# A nanobody against the AgiA carrier domain

The target is the carrier domain of AgiA, a nonribosomal peptide synthetase from Aspergillus flavus. The binder is a nanobody (VHH), and both chains are numbered sequentially.

Target sequence: LPESPAERLLVATCANILGTTLHAVSMDSTFIALGGNSLLAMRLLAALRQEGMNCSLRDLLTPMTLGDVARAMSPSS

Starting nanobody: QVQLQESGGGLVQAGGSLRLSCAASGSISSTAIYTWYRQAPGKQREWVATMDYGGDTVYASSVEGRFTLSRDNAKNTVYLQMNSLKPEDTAVYYCNLNQRGGQYWGQGTQVTVSS

Backbone model:
């Protein structure tokens, strides 16, 4: 379950972008395993940026868990 | 084609409660995902809470425990119950519906919490 502010935002945004349920977006999953791709990753990054958070495209497209992605996210200045 | 109408905003004293409604009309998908956002003047838009089509919810840390999402499927309406309101909750609250075919936004409803 998401606990940090970054995890909460990431799970909500991923569910939106991927068109899936909140519980399907596990912090132990990877974006790719959930059906993500480079186009969806770019959409996810744009959505996160609108909410004041930056995420690396590389992090989303490698086998990095969403929990690790959330820990690597940073506020947009 | 979807239209969203927010309502329920207003002026309330700190510690008070309000219930916002987001009534959706038009071609609403059974997999629609509802999100509330808020924006105070001069600030960046802030995500507040999301409800997926299975009824599961996630809240921003700043509102968890105080705000509750619910829905009435017969009315295609999502509610945001806001308790223990604080002056920092003052903002225009926007409802967003995301489904296959696009995203839709309401025009927003003002919530003002006085000290």
């Amino acid at each position: 379950l998401p606990e940090s502010p970054a995890e909460r935002l990431l799970v909500a945004t991923c569910a939106n972008i991927l068109g899936t349920t909140l519980h399907a977006v596990s912090m132990d999953s990877t974006f790719i395993a959930l059906g993500g791709n480079s186009l969806l990753a770019m959409r996810l990054l744009a959505a996160l940026r609108q909410e004041g958070m930056n995420c690396s495209l590389r992090d989303l497209l490698t086998p990095m868990t969403l929990g690790d992605v959330a820990r690597a996210m940073s506020p947009s200045s | 084609q979807v239209q969203l109408q927010e309502s329920g905003g207003g002026l309330v004293q700190a510690g008070g409660s309000l219930r916002l409604s987001c009534a959706a009309s038009g071609s609403i998908s059974s997999t629609a995902i509802y999100t509330w956002y808020r924006q105070a003047p001069g600030k960046q838009r802030e995500w507040v809470a999301t409800m997926d089509y299975g009824g599961d919810t996630v809240y921003a840390s700043s509102v968890e425990g105080r705000f509750t999402l619910s829905r009435d499927n017969a009315k295609n309406t999502v509610y945001l119950q806001m308790n223990s309101l604080k002056p920092e909750d003052t903002a225009v609250y926007y409802c967003n519906l995301n489904q296959r075919g696009g995203q839709y936004w309401g025009q927003g409803t003002q919530v003002t919490v006085s000290s």

The site on the target includes helical residues R8, A12, N16, L22, H23 and E51, along with the G19–T21 loop. All structures and binding outcomes here are computed, not measured. Each mutant is built on the current lead, initially the starting nanobody, and its substitutions are kept only if it improves on that lead.

## T50->I and T57->I

Do T50->I and T57->I hurt predicted binding?

Result: Yes, it suffers. In CDR2, T50 rests against the target's A12 and T57 grazes its L22. Both substitutions trade a hydroxyl for hydrocarbon bulk, but the mutant has no reliable pose to show which matters.

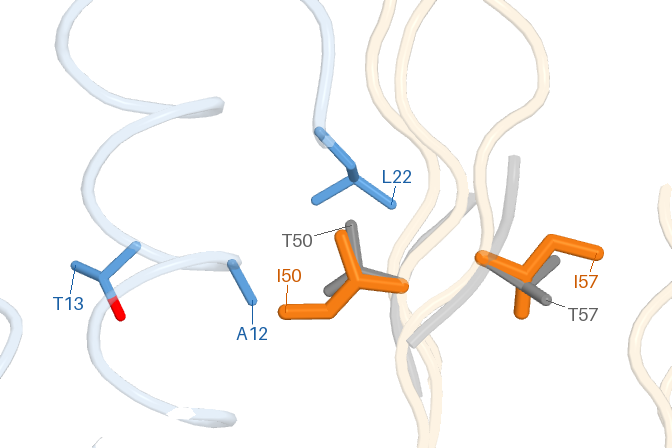
T50->I and T57->I on the earlier pose near target A12 and L22, with old side chains gray, new ones orange and target residues blue. These views use one predicted model apiece and draw its polar contacts as dashes; only those that persist from model to model count as bonds in the text.

## T50->D and D52->I

Assume T50->D and D52->I are introduced. Is binding predicted to drop?

Result: Yes, it is predicted to drop, and the pose becomes uncertain. In CDR2, D52 touches the target's T21 and L22 and hydrogen-bonds to the L22 backbone. Isoleucine cannot make that bond, while D50 would put a charge beside the target's nonpolar A12. Either could be responsible.

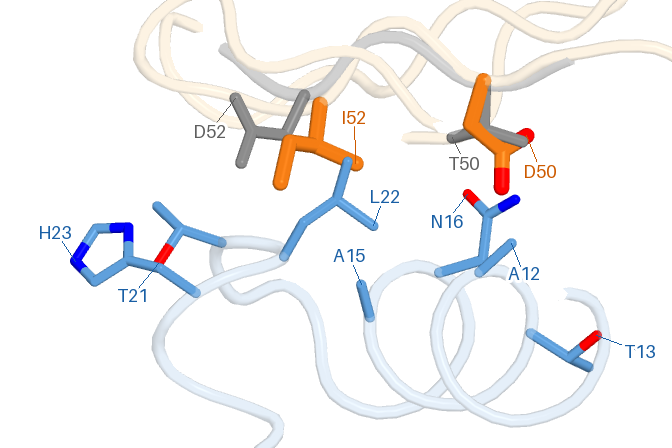
T50->D and D52->I on the earlier pose, near target A12, T21 and L22.

## T57->L

Is T57->L a predicted gain or loss for binding?

Result: Seemingly a loss, with no dependable pose. T57 only brushes the target's L22, so its contacts do not explain the drop.

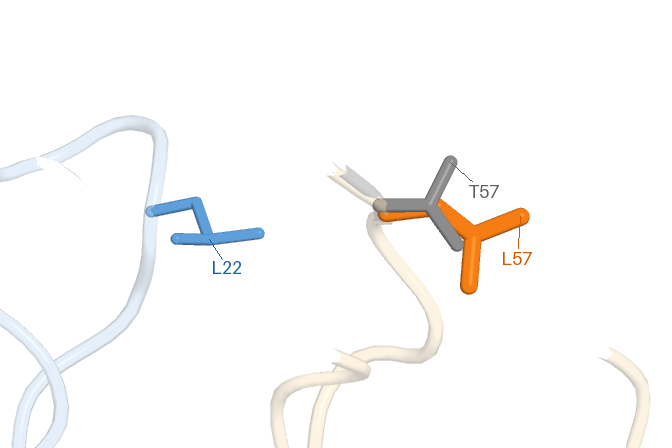
T57->L near target L22.

## I33->K and D56->N

Is the I33->K, D56->N mutant predicted to bind better, worse or the same?

Result: Worse, and its placement is unresolved. I33 in CDR1 lies against the target's N16, while D56 in CDR2 touches its L22 and hydrogen-bonds to H23. Adding a positive charge and removing a negative one may disturb these contacts, but the effects cannot be separated.

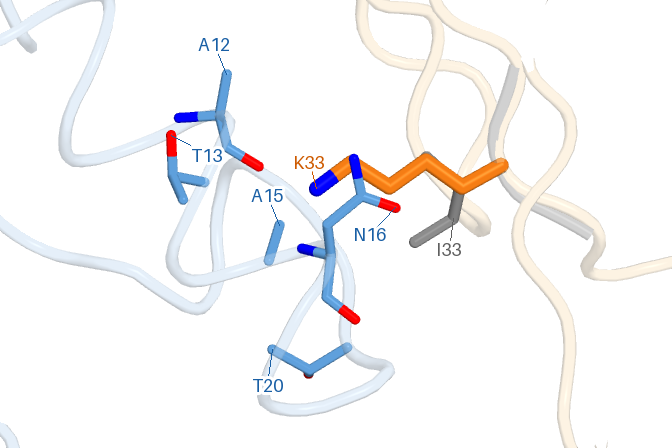
I33->K on the earlier pose, near target A15, N16 and T20.

## I33->Q and D52->I

Is I33->Q with D52->I a predicted upgrade?

Result: No, a downgrade without a settled pose. Glutamine makes the contact with the target's N16 polar, and isoleucine again removes the group that bonds to its L22 backbone.

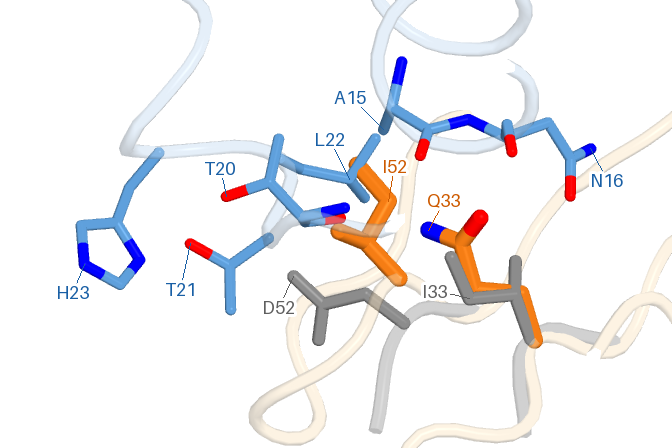
I33->Q and D52->I on the earlier pose, near target N16, T21 and L22.

## Y59->W

Where does Y59->W stand against the current lead in predicted binding?

Result: Behind it, with no trustworthy pose. Y59 in CDR2 hydrogen-bonds to the target's R8 through its backbone. Tryptophan has the same backbone atoms, so any effect of its larger ring is probably indirect.

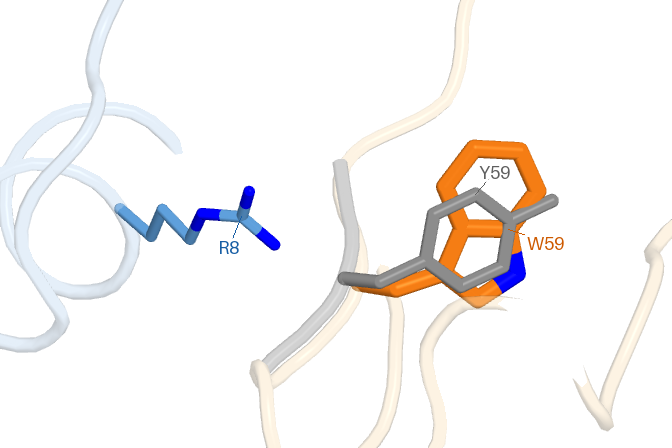
Y59->W near target R8.

## D56->N and V58->L

Do D56->N and V58->L hurt predicted binding?

Result: No, they help greatly, and this mutant becomes the current lead. N56 keeps the contact with the target's L22 and the hydrogen bond to H23, so neither requires a charge. V58 touches the target's R8, A12 and L22, and the longer L58 also reaches P2 and V11. Framework Q44 gains contact with the target's G52.

Leucine plausibly fills this largely nonpolar patch better, although neither substitution is tested alone.

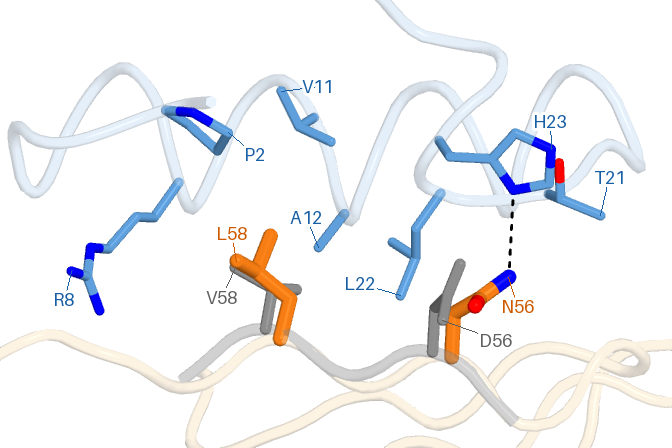
D56->N and V58->L among target P2, R8, V11, A12, L22 and H23.

## Y53->D

Assume Y53->D is introduced. Is binding predicted to drop?

Result: Yes, a steep drop is predicted, and no clear pose emerges. Y53 in CDR2 covers the target's T20 and T21 and hydrogen-bonds to its G19 backbone. Short, charged aspartate probably cannot replace the ring's broad contact with this loop.

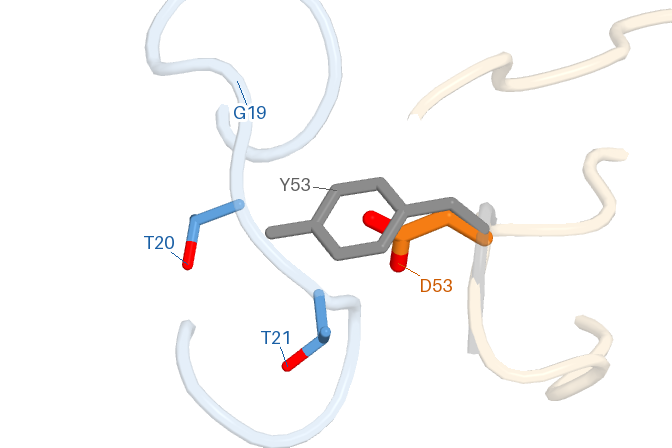
Y53->D beside target G19, T20 and T21.

## D52->L and Y53->N

Are D52->L and Y53->N a predicted gain or loss?

Result: Seemingly a large loss, with the placement left in doubt. Leucine cannot hydrogen-bond to the target's L22 backbone, and asparagine offers its T20 and T21 far less surface than tyrosine. Both could contribute.

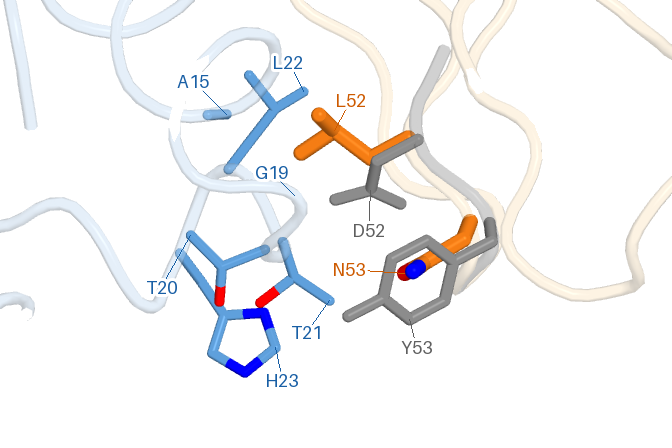
D52->L and Y53->N on the earlier pose, near target G19–L22.

## N98->Y

Is N98->Y predicted to bind better, worse or the same?

Result: Much worse, with no reliable pose. N98 in CDR3 sits against the target's N16 and hydrogen-bonds to both its side chain and its backbone. Tyrosine is probably too large for this close polar contact.

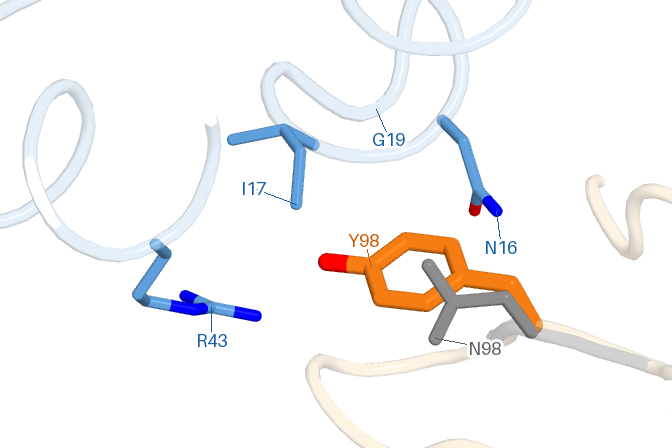
N98->Y on the earlier pose, near target N16, I17 and G19.

## D52->F and N56->T

Is D52->F with N56->T a predicted upgrade?

Result: No, a large downgrade, and the nanobody docks differently. F52 leaves the target's T21 and L22 for P5, L9 and E51. T56 leaves the target's L22 and H23 and hydrogen-bonds to E51. These new contacts apparently do not make up for the original arrangement.

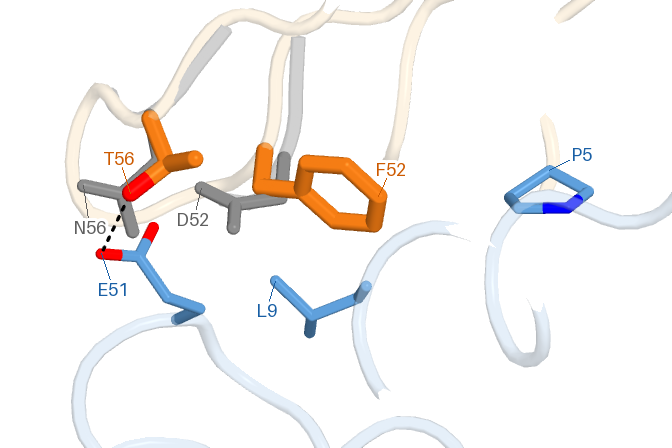
D52->F and N56->T near target P5, L9 and E51, with the old binder laid onto the new pose.

## I33->L and D52->Y

Where does I33->L with D52->Y stand in predicted binding?

Result: Far behind the current lead, with an uncertain pose. I33 now touches the target's G19, and leucine preserves its size and nonpolar character. Tyrosine is the more drastic change, putting a large ring where aspartate bonds to the target's L22 backbone.

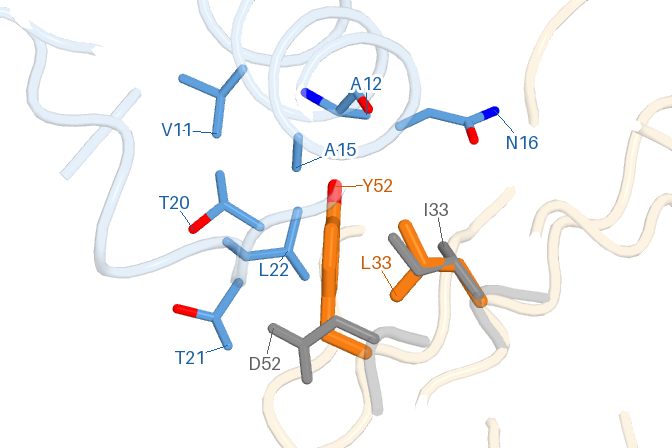
I33->L and D52->Y on the earlier pose, near target A15, N16, T21 and L22.

## I33->T and L58->G

Do I33->T and L58->G hurt predicted binding?

Result: Yes, it suffers badly, and no firm pose remains. Glycine removes the side chain spanning the target's P2, R8, V11, A12 and L22, while threonine offers its G19 a smaller, more polar neighbour. Lost nonpolar contact is a likely cause.

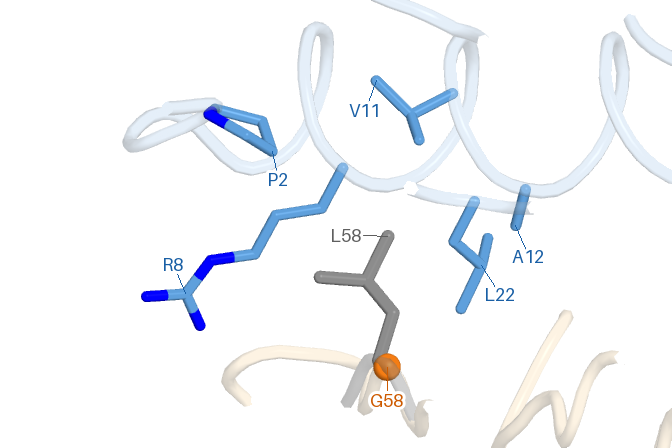
L58->G near target P2, R8, V11, A12 and L22.

## G54->E and G102->D

Assume G54->E and G102->D are introduced. Is binding predicted to drop?

Result: No, it is predicted to rise, making this the current lead. Neither glycine has a lasting target contact. E54 in CDR2 now reaches the target's T21, while D102 in CDR3 still has no steady partner.

The binder's N96 and Q103 gain hydrogen bonds to the target's N16. Meanwhile, N98 loses its bonds to that residue, and Y53 loses its bond to the target's G19 backbone. The benefit could come from the added contact or from this rearrangement.

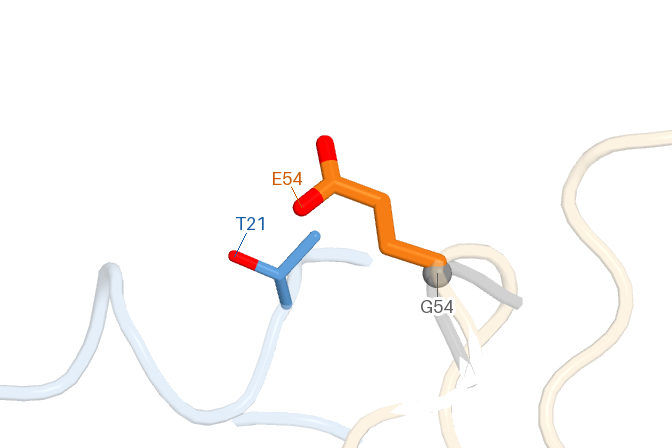
G54->E beside target T21.

## D52->Y and N56->S

Are D52->Y and N56->S a predicted gain or loss?

Result: Seemingly a heavy loss, without a dependable pose. Tyrosine again replaces the aspartate bonded to the target's L22 backbone, and serine may be too short to match N56's contact with the target's L22 and H23.

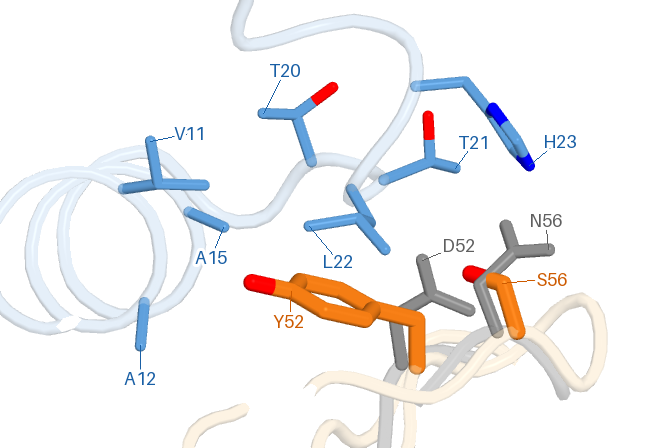
D52->Y and N56->S near target T21, L22 and H23.

## T35->K and Y53->W

Is the T35->K, Y53->W mutant predicted to bind better, worse or the same?

Result: Much worse. In CDR1, K35 only skims the target's N16, as T35 does. W53 keeps the target's T20 and T21 and adds G19. However, I33 loses contact with the target's G19, and Q44 loses both its contact with the target's E51 and its bond to the R49 backbone. The added bulk or charge may shift the nanobody.

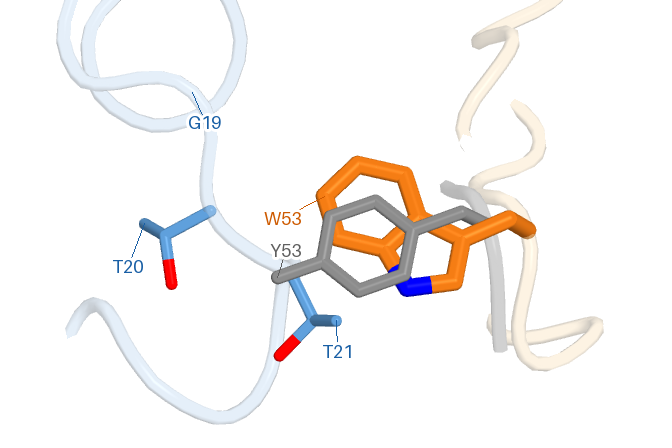
Y53->W beside target G19, T20 and T21.

## I33->L

Is I33->L a predicted upgrade?

Result: No, more of a sidegrade, so I33 stays. Leucine keeps the target's G19 and adds A15, and N98 regains its bond to the target's N16 backbone. This tolerance suggests that D52->Y drives the earlier loss with I33->L.

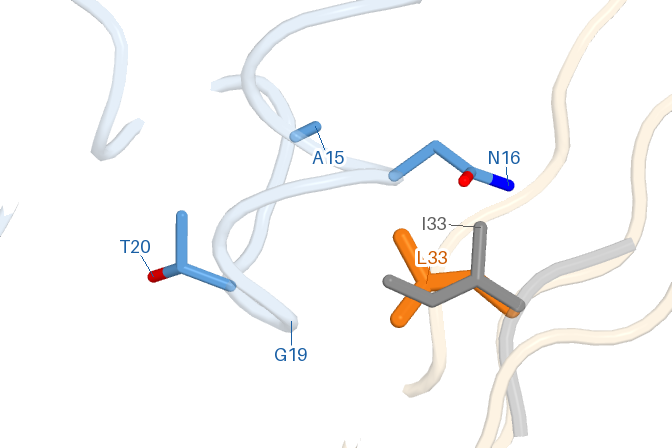
I33->L near target A15, N16, G19 and T20.

## N98->S

Where does N98->S stand in predicted binding?

Result: Ahead, so it becomes the current lead. By this stage, N98 touches the target's N16 without hydrogen-bonding to it. S98 keeps the contact and restores a bond to the N16 backbone. Together with the tyrosine result, this suggests that a small polar side chain fits best.

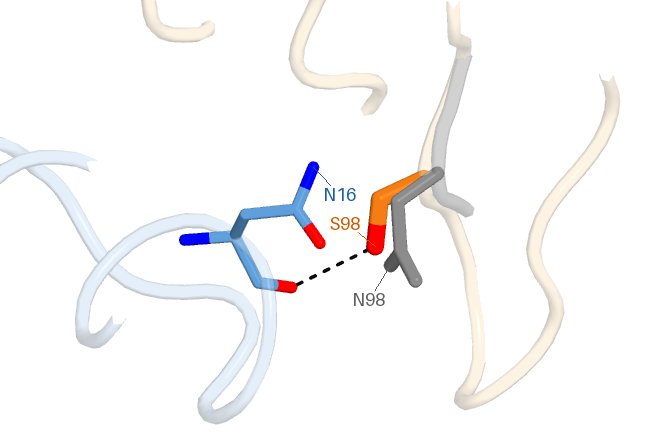
N98->S beside target N16.

## I33->D

Does I33->D hurt predicted binding?

Result: Yes, it suffers severely. I33 rests against the target's G19 and T20, whereas D33 only grazes these and A15. Aspartate probably gives up nonpolar contact and brings a charge with no partner.

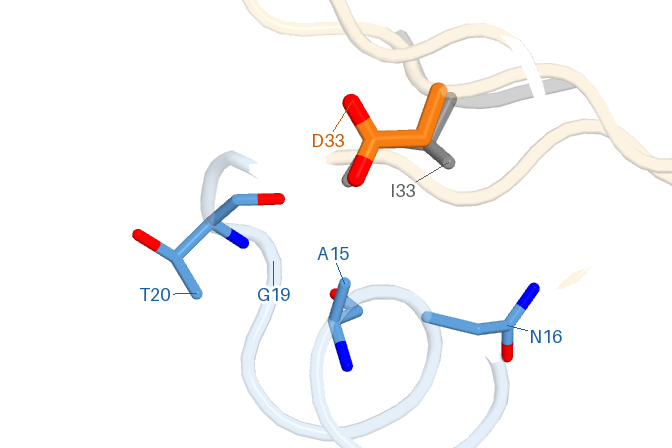
I33->D near target A15, G19 and T20.

## The final design

The best design carries G54->E, D56->N, V58->L, N98->S and G102->D. It is predicted to bind far better than the starting nanobody, and its modelled interface is confident.

Final nanobody: QVQLQESGGGLVQAGGSLRLSCAASGSISSTAIYTWYRQAPGKQREWVATMDYEGNTLYASSVEGRFTLSRDNAKNTVYLQMNSLKPEDTAVYYCNLSQRGDQYWGQGTQVTVSS

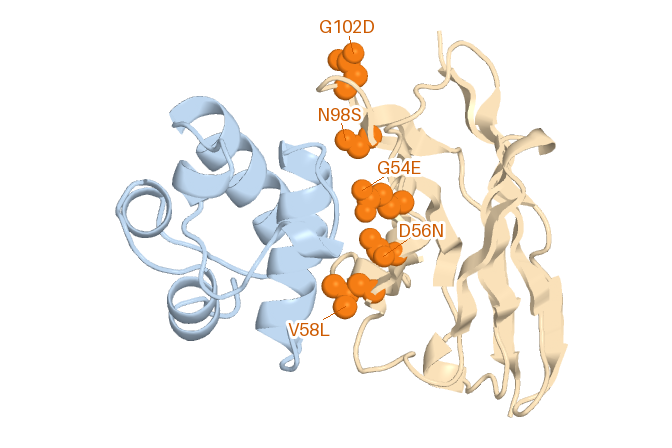
The final complex, with the target pale blue, the binder pale orange and side chains that differ from the start as orange spheres.

## What this target wants

The predictions favor a CDR2 that combines nonpolar coverage with a few hydrogen bonds. L58 covers the target's P2, R8, V11 and L22. D52 bonds to the target's L22 backbone and N56 to its H23, while Y53 lies over its T20 and T21, with E54 also touching T21. Isoleucine or leucine suits binder position 33 beside the same loop. The target's N16 takes polar partners from CDR3: N96, Q103 and a small S98.

The framework also contributes, although no substitution tests it. R45 and E64 form salt bridges with the target's E51 and R8, respectively, and W47 rests against its R8, L9 and A12.

The predictions disfavor aspartate at binder positions 33 and 53, leucine at 57, tryptophan at 59 and tyrosine at 98. Every mutant that replaces D52 with a nonpolar or aromatic residue also fares worse, though each carries a second substitution.